The surface covered by this nanobody is a largely nonpolar patch on a DUF11 domain-containing protein from an unclassified Novosphingobium. It consists of short strand segments and their adjoining loops, rich in alanine and valine, with backbone groups available for hydrogen bonding.

Target sequence: MLAAALSATKTSRVISDPVNGTTNPKMIPGATIEYCIAVSNAAGSAAATSVAVNDPLPANLTFDAGFGVKTNGSVVSGVCQADGTGVGDFTSNTVTGTIASVAASETKTLVFRASIN

Starting nanobody: QVQLVESGGGSVQAGGSLRLSCAASGNTSSIKVMGWFRQGPGKEREGVASILRDPVLLYYTDSVKGRFTISQDNAKNTIYLQMNSLKPEDTAMYFCAGGDRKTIPVEDVSLYAYWGRGTQVTVSS

The predicted pose of the binder on its target:
Amino acid sequence: MLAAALSATKTSRVISDPVNGTTNPKMIPGATIEYCIAVSNAAGSAAATSVAVNDPLPANLTFDAGFGVKTNGSVVSGVCQADGTGVGDFTSNTVTGTIASVAASETKTLVFRASIN
Amino acid sequence: QVQLVESGGGSVQAGGSLRLSCAASGNTSSIKVMGWFRQGPGKEREGVASILRDPVLLYYTDSVKGRFTISQDNAKNTIYLQMNSLKPEDTAMYFCAGGDRKTIPVEDVSLYAYWGRGTQVTVSS
């Protein structure tokens, strides 16, 4: 019996900070951080559909509504891309999104940004 | 050592609601994924809903989407299954399961290391 076998990782990178701009930015107050949740489905598995992601935002971060929540993005050479065309949401201090399908051996991403208070 | 204990099962009429709880005790930090499975009369055990605990990833089998909601309470080491709009076909023994890998093995019971004894849910027409 084939079934989906899903895993997820969450990574981050600093986009900019108020002191250094985009040049070697640091995790300091006012910095903008990009978060990526990568959802993978194992080789030889059935495709997974309508996969829900919920990521509560810590109190020390402020959600970047201008960037929003981008779903159904990709990973290229191990690097998370902000190329998703799906739209997630931010409600009740929680980032949410649905990934429509993750095929066997596929990875799809949910990406959002927040600033450090 | 991890112990899982389900509660909240019972009998309801079709259209009703029940909320199941699964309390984890012991080395709960080793639990990375939790889920609900069910086994109805004459049927194989099937997955119902699963939650990867960090980052939070939720998965539901098609037959319960829109009716059941899995959630967690970190302070109590407990997950819940809110079951609304219950149907006679939901009648089953419901089992809580926990795994020590950051994977949701939809339907694959062999990847869940810890199991509760189950709680019976009976939905009459």

Residues are numbered sequentially along each chain, without an antibody numbering scheme. Every structure and verdict on binding here comes from computation, and none from measurement.

At the start, the binder's CDR2 loop lies against target Ala8, Ile37 and the stretch around Val51, while CDR3 follows target Ala3 to Leu6. Each step makes a replacement in the working design, meaning the best one so far, and is judged against it.

The first step is Leu58Gly in CDR2, where the leucine rests on target Ala52 and pairs with it through a backbone hydrogen bond. This is predicted to be deleterious, and no reliable bound arrangement emerges. Glycine can still form backbone bonds, so the likely costs are lost side-chain packing and a floppier segment.

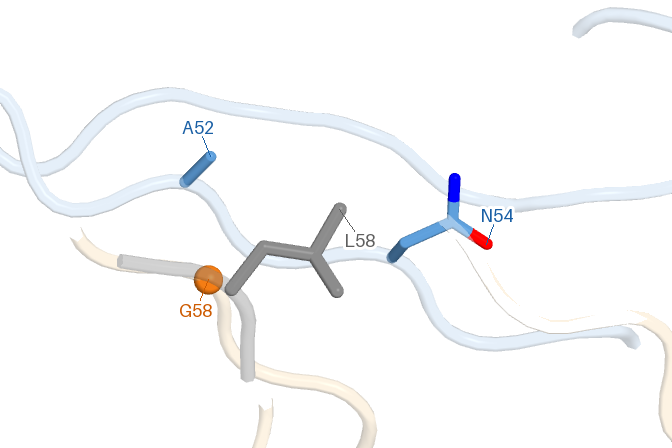
Leu58Gly beside target Ala52 and Asn54, with the old side chain in gray, the new in orange and target residues in blue. The close-ups each come from a single predicted structure, whose polar contacts are dashed; the discussion ignores those that don't recur across predictions.

Thr103Tyr changes a CDR3 residue that lies against target Ala5. The effect is predicted to be neutral, so threonine stays. Tyrosine keeps the Ala5 contact and also reaches target Ser7, but touching more surface evidently need not improve the fit.

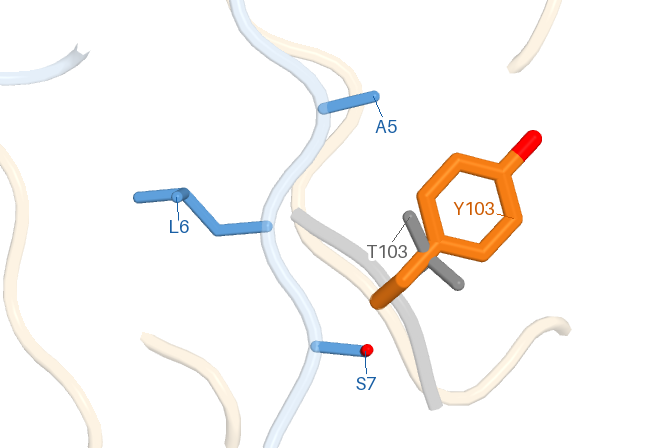
Thr103Tyr with target Ala5, Leu6 and Ser7.

Thr103Ile replaces the same threonine next to target Ala5. It is predicted to be beneficial and enters the working design. Isoleucine still meets Ala5. It retains threonine's branching near the backbone while trading the hydroxyl for hydrocarbon, which probably suits alanine's methyl group better.

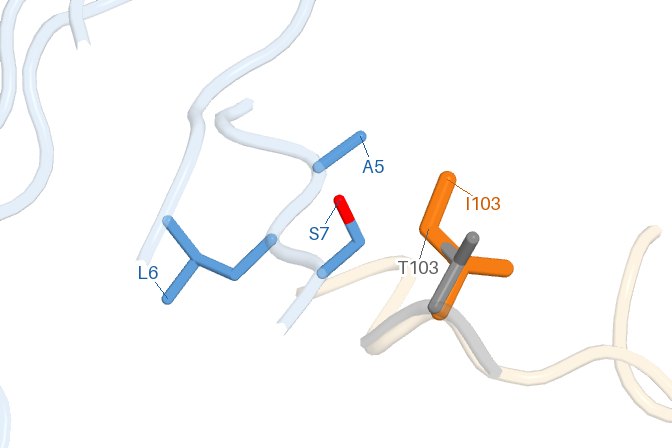
Thr103Ile alongside target Ala5, Leu6 and Ser7.

Further along CDR3, Glu107Pro alters a residue in contact with target Ala3. The replacement is predicted to be strongly deleterious, leaving the binder without a dependable placement. Proline restricts the backbone and lacks an amide hydrogen, so it may distort the loop, though losing glutamate itself could also matter.

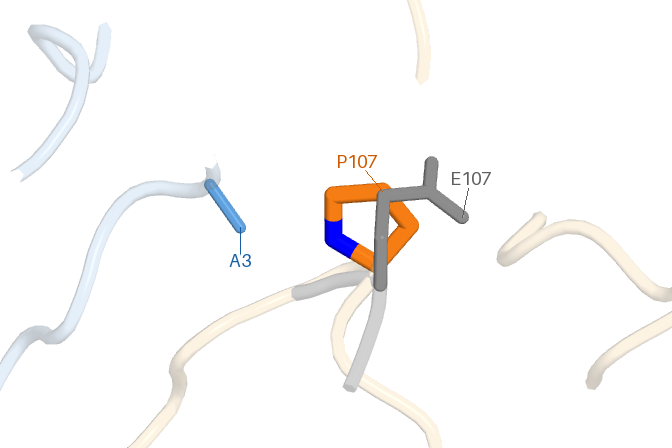
Glu107Pro near target Ala3.

In CDR2, Leu52Asn exchanges a leucine that sits against target Ala8. This step is predicted to be highly deleterious, and the modelled complex becomes uncertain. Asparagine is close to leucine in size but polar, and may fail to reproduce a snug nonpolar fit.

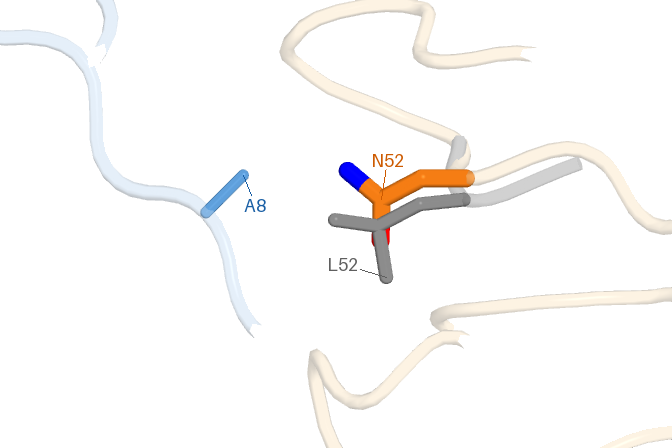
Leu52Asn next to target Ala8.

Ile104Thr concerns the CDR3 residue whose backbone hydrogen-bonds to that of target Leu6. It is predicted to be severely deleterious, with no trustworthy binding geometry. Threonine offers the same backbone groups, which suggests that the larger, nonpolar isoleucine side chain helps hold them in position.

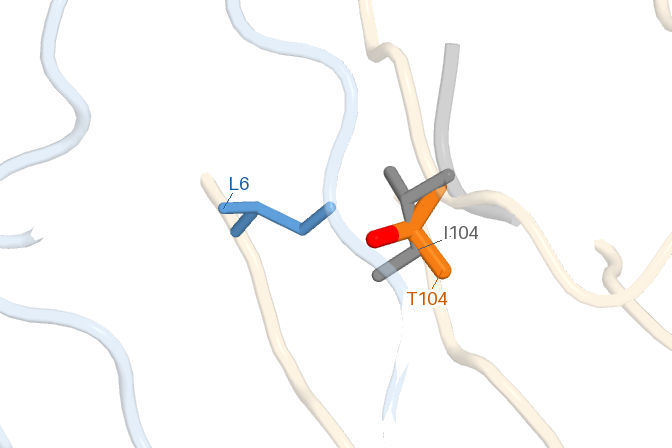
Ile104Thr with target Leu6.

Next door, Pro105Asn replaces a proline that only grazes target Ala4. The change is predicted to be beneficial and is carried forward with Ile103. Asparagine settles against target Ala5, and binder Tyr59 gains contact with Ala4, while binder Val106 loses its packing and backbone hydrogen bond there. Removing the proline ring may let CDR3 relax into a better overall fit, even at the cost of that bond.

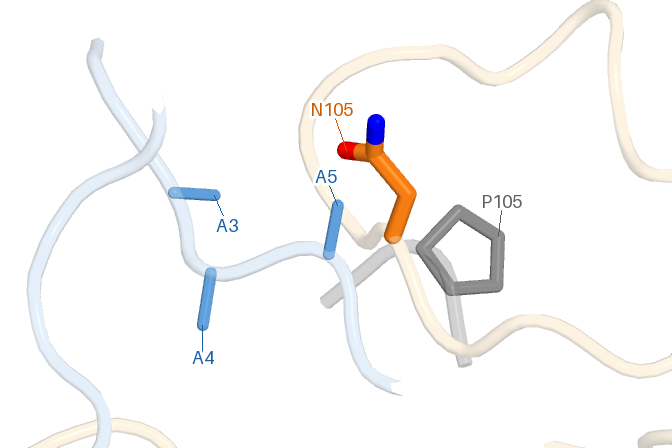
Pro105Asn beside target Ala3, Ala4 and Ala5.

Pro55Leu changes a CDR2 proline nestled against target Ala8, Thr9 and Ile37. Here the replacement is predicted to be strongly deleterious, and the binder cannot be placed with confidence. Leucine is also nonpolar, so the trouble probably lies in its extra bulk or in losing the ring that shapes the loop.

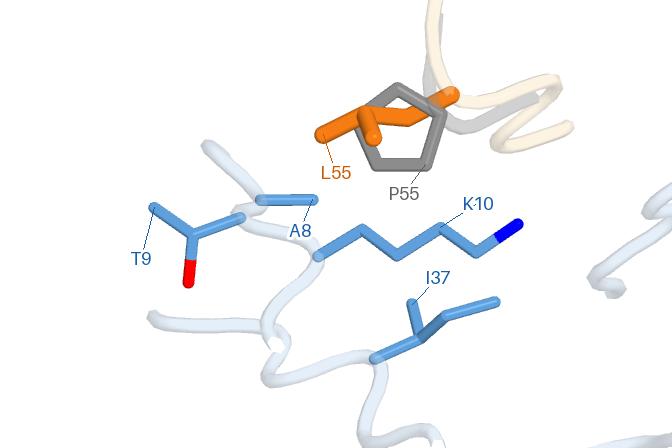
Pro55Leu among target Ala8, Thr9, Lys10 and Ile37.

Leu52Ile returns to binder Leu52, which now only brushes target Ala8. Swapping these isomers is predicted to be highly deleterious. Isoleucine lies against target Ser7, binder Leu57 picks up target Leu6, and binder Tyr59 loses target Ala48. Taken with the asparagine result, this suggests that leucine's particular shape helps organize CDR2 and that hydrophobicity alone is insufficient.

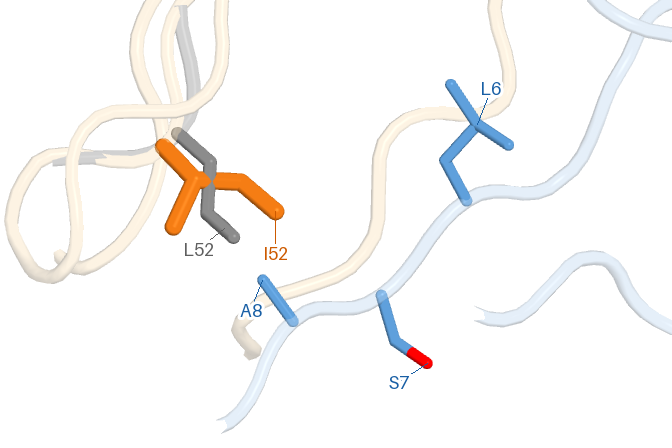
Leu52Ile with target Leu6, Ser7 and Ala8.

Lys102Arg modifies a CDR3 lysine in faint contact with target Leu6 and Ser7. Although the charge is conserved, the step is predicted to be deleterious. Arginine touches the same residues just as lightly, while elsewhere binder Asp54 comes close to target Asp55. Repulsion between these acids may contribute, but the local contacts offer no explanation.

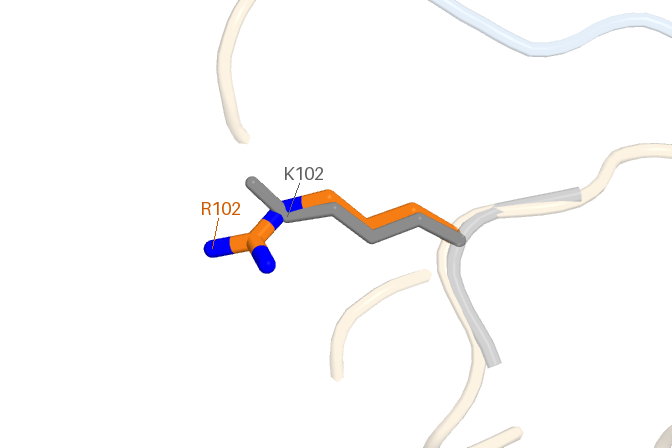
Lys102Arg, with no target residue near enough to be drawn.

With Pro55Asn, the proline against target Ala8, Thr9 and Ile37 gives way to a small polar residue. This is predicted to be severely deleterious, and no convincing complex results. Since both leucine and asparagine fare badly, proline's compact, rigid ring is probably what the site needs.

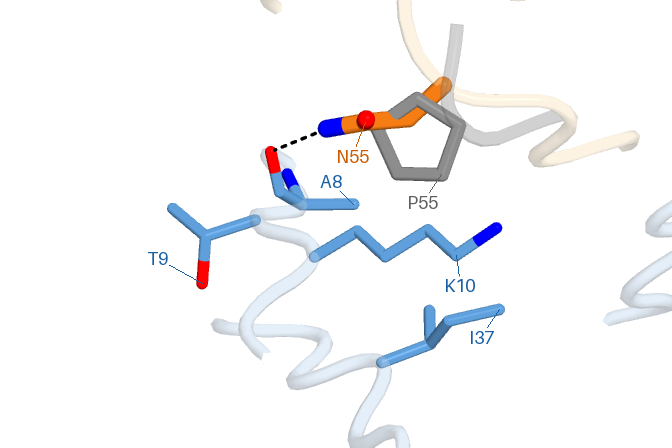
Pro55Asn among target Ala8, Thr9, Lys10 and Ile37.

Asn105Ser shortens the CDR3 residue resting on target Ala5. The exchange is predicted to be neutral, and the working design keeps asparagine. Serine forms a hydrogen bond to the backbone of target Ala4 in place of the Ala5 packing, so either small polar residue seems to serve.

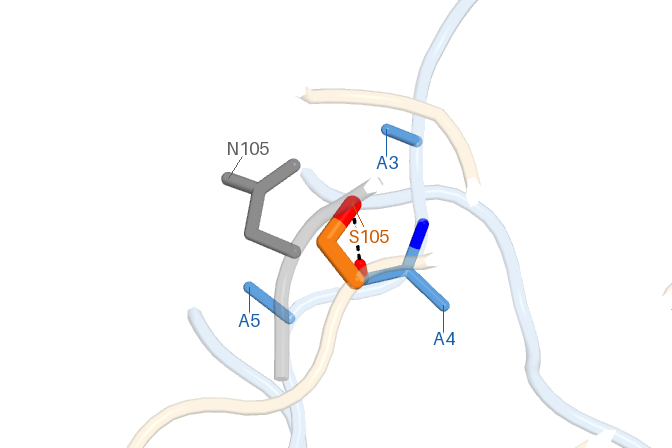
Asn105Ser near target Ala3, Ala4 and Ala5.

Leu57Lys acts on a CDR2 leucine set among target Ala8, Val39, Val51 and Val53. It is predicted to be strongly deleterious, giving no reliable bound structure. These neighbors are all nonpolar, so lysine would probably have to shed water from its charged tip without finding a partner for it.

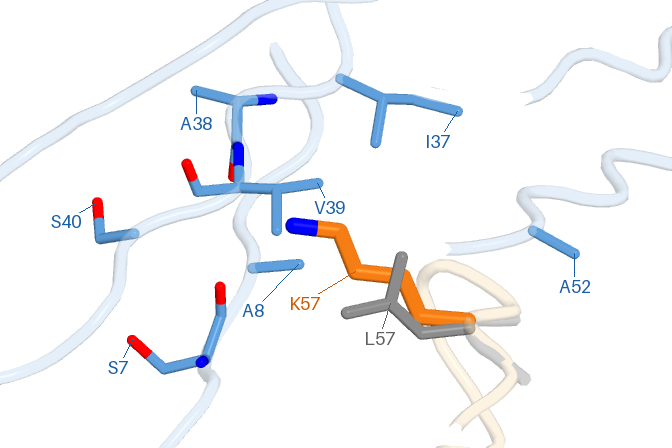
Leu57Lys laid onto the earlier design's pose, with target residues including Ala8, Ile37, Val39 and Ala52.

Lys102Asn revisits the lysine that skims target Leu6 and Ser7. The replacement is predicted to be deleterious, even though asparagine makes a hydrogen bond to the backbone of target Ala8. Neither retaining the charge with arginine nor adding this bond matches lysine, whose slender, flexible chain may matter in ways the contacts do not reveal.

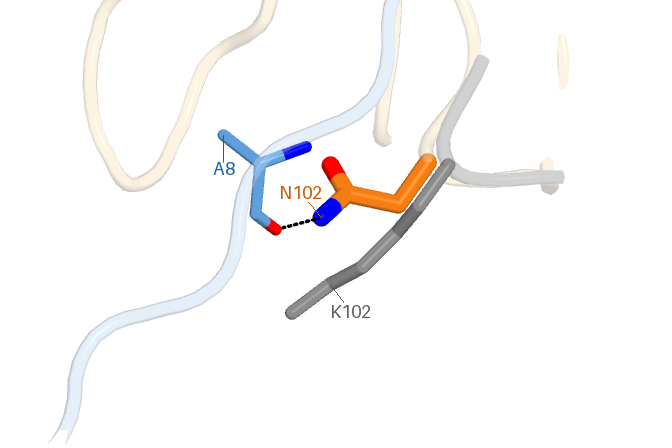
Lys102Asn beside target Ala8.

Val106Leu enlarges a CDR3 residue that now makes only glancing contact with target Ala3 and Ala4. This step is predicted to be strongly beneficial, and Leu106 joins Ile103 and Asn105 in the working design. Leucine itself just brushes Ala4, so direct contact does not account for the gain. It may instead support the loop's conformation from within the nanobody.

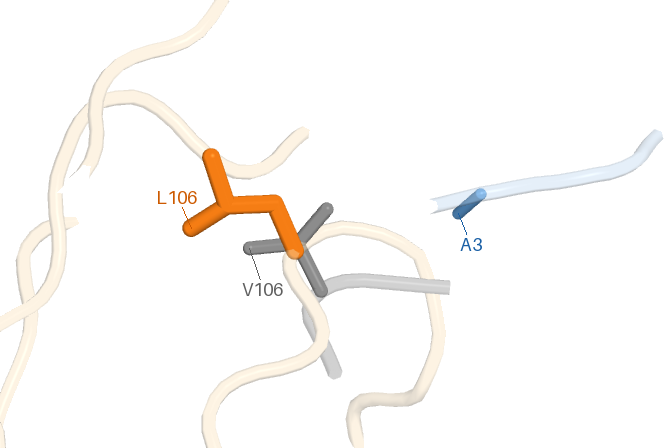
Val106Leu near target Ala3.

In this setting, Asn105Leu replaces an asparagine that lightly touches target Ala3, Ala4 and Ala5. The outcome is predicted to be deleterious, although leucine lies firmly against Ala5. Together with the proline and serine results, this suggests that a small polar residue suits the position, perhaps because it remains partly exposed to water.

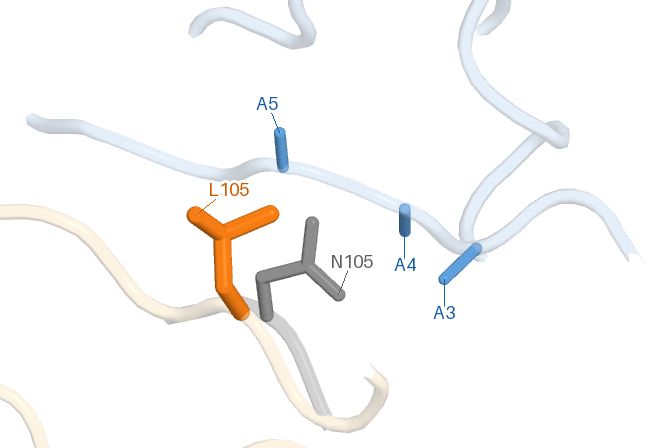
Asn105Leu with target Ala3, Ala4 and Ala5.

Tyr59Glu changes the CDR2 tyrosine that spans target Ala4, Leu6, Ala48 and Val51. It is predicted to be highly deleterious. Glutamate retains only the Leu6 contact, and binder Leu57 also comes to touch Leu6. The likely cost comes from removing a broad aromatic cover and putting a charge on a nonpolar patch.

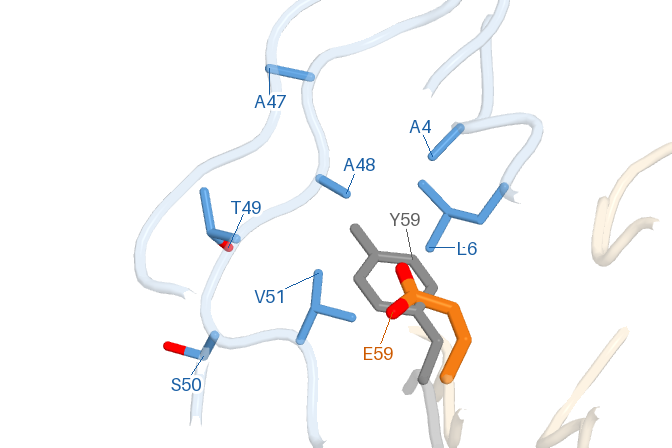
Tyr59Glu amid target Ala4, Leu6 and Ala47 through Val51.

The best design overall carries Thr103Ile + Pro105Asn + Val106Leu, all in CDR3. Its interface is modelled with confidence, and it is predicted to bind much better than the starting nanobody.

Final nanobody: QVQLVESGGGSVQAGGSLRLSCAASGNTSSIKVMGWFRQGPGKEREGVASILRDPVLLYYTDSVKGRFTISQDNAKNTIYLQMNSLKPEDTAMYFCAGGDRKIINLEDVSLYAYWGRGTQVTVSS

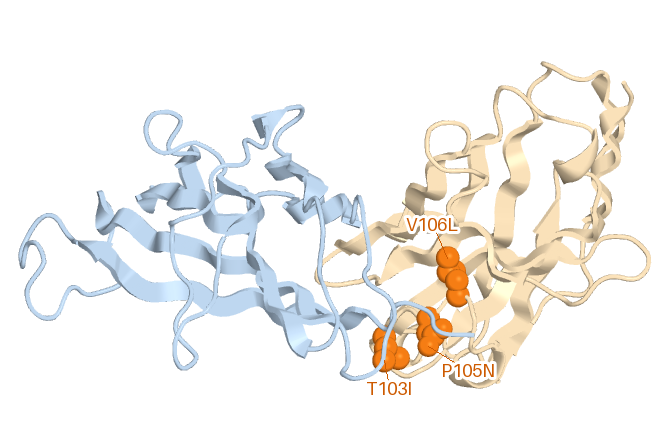
The whole final complex, with the target in pale blue, the binder in pale orange and the side chains that differ from the start as orange spheres.

For this target, the predictions favor backbone pairing supported by well-fitted nonpolar side chains. Binder Val56, Leu58 and Ile104 hydrogen-bond through their backbones to target Asn54, Ala52 and Leu6, respectively. In CDR2, the preferred side chains are a rigid proline at 55 against target Ala8 to Lys10 and Ile37, a leucine at 57 against Val39 and Val51, and a broad tyrosine at 59 over Ala4, Leu6, Ala48 and Val51. Framework Lys65 of the binder also hydrogen-bonds to target Thr49, though its importance is untested.

In CDR3, the predictions favor isoleucine at 103 against target Ala5, a small polar residue at 105 and leucine at 106, with Glu107 retained beside target Ala3. Binder Leu52 and Lys102 are best kept despite their sparse contacts, since even close chemical relatives fare worse. The changes to avoid are charges at 57 or 59, polar residues at 52, 55 or 104, leucine at 55 or 105, glycine at 58 and proline at 107. An added contact or hydrogen bond is not enough by itself to improve predicted binding, and the shape of the loops appears to matter as well.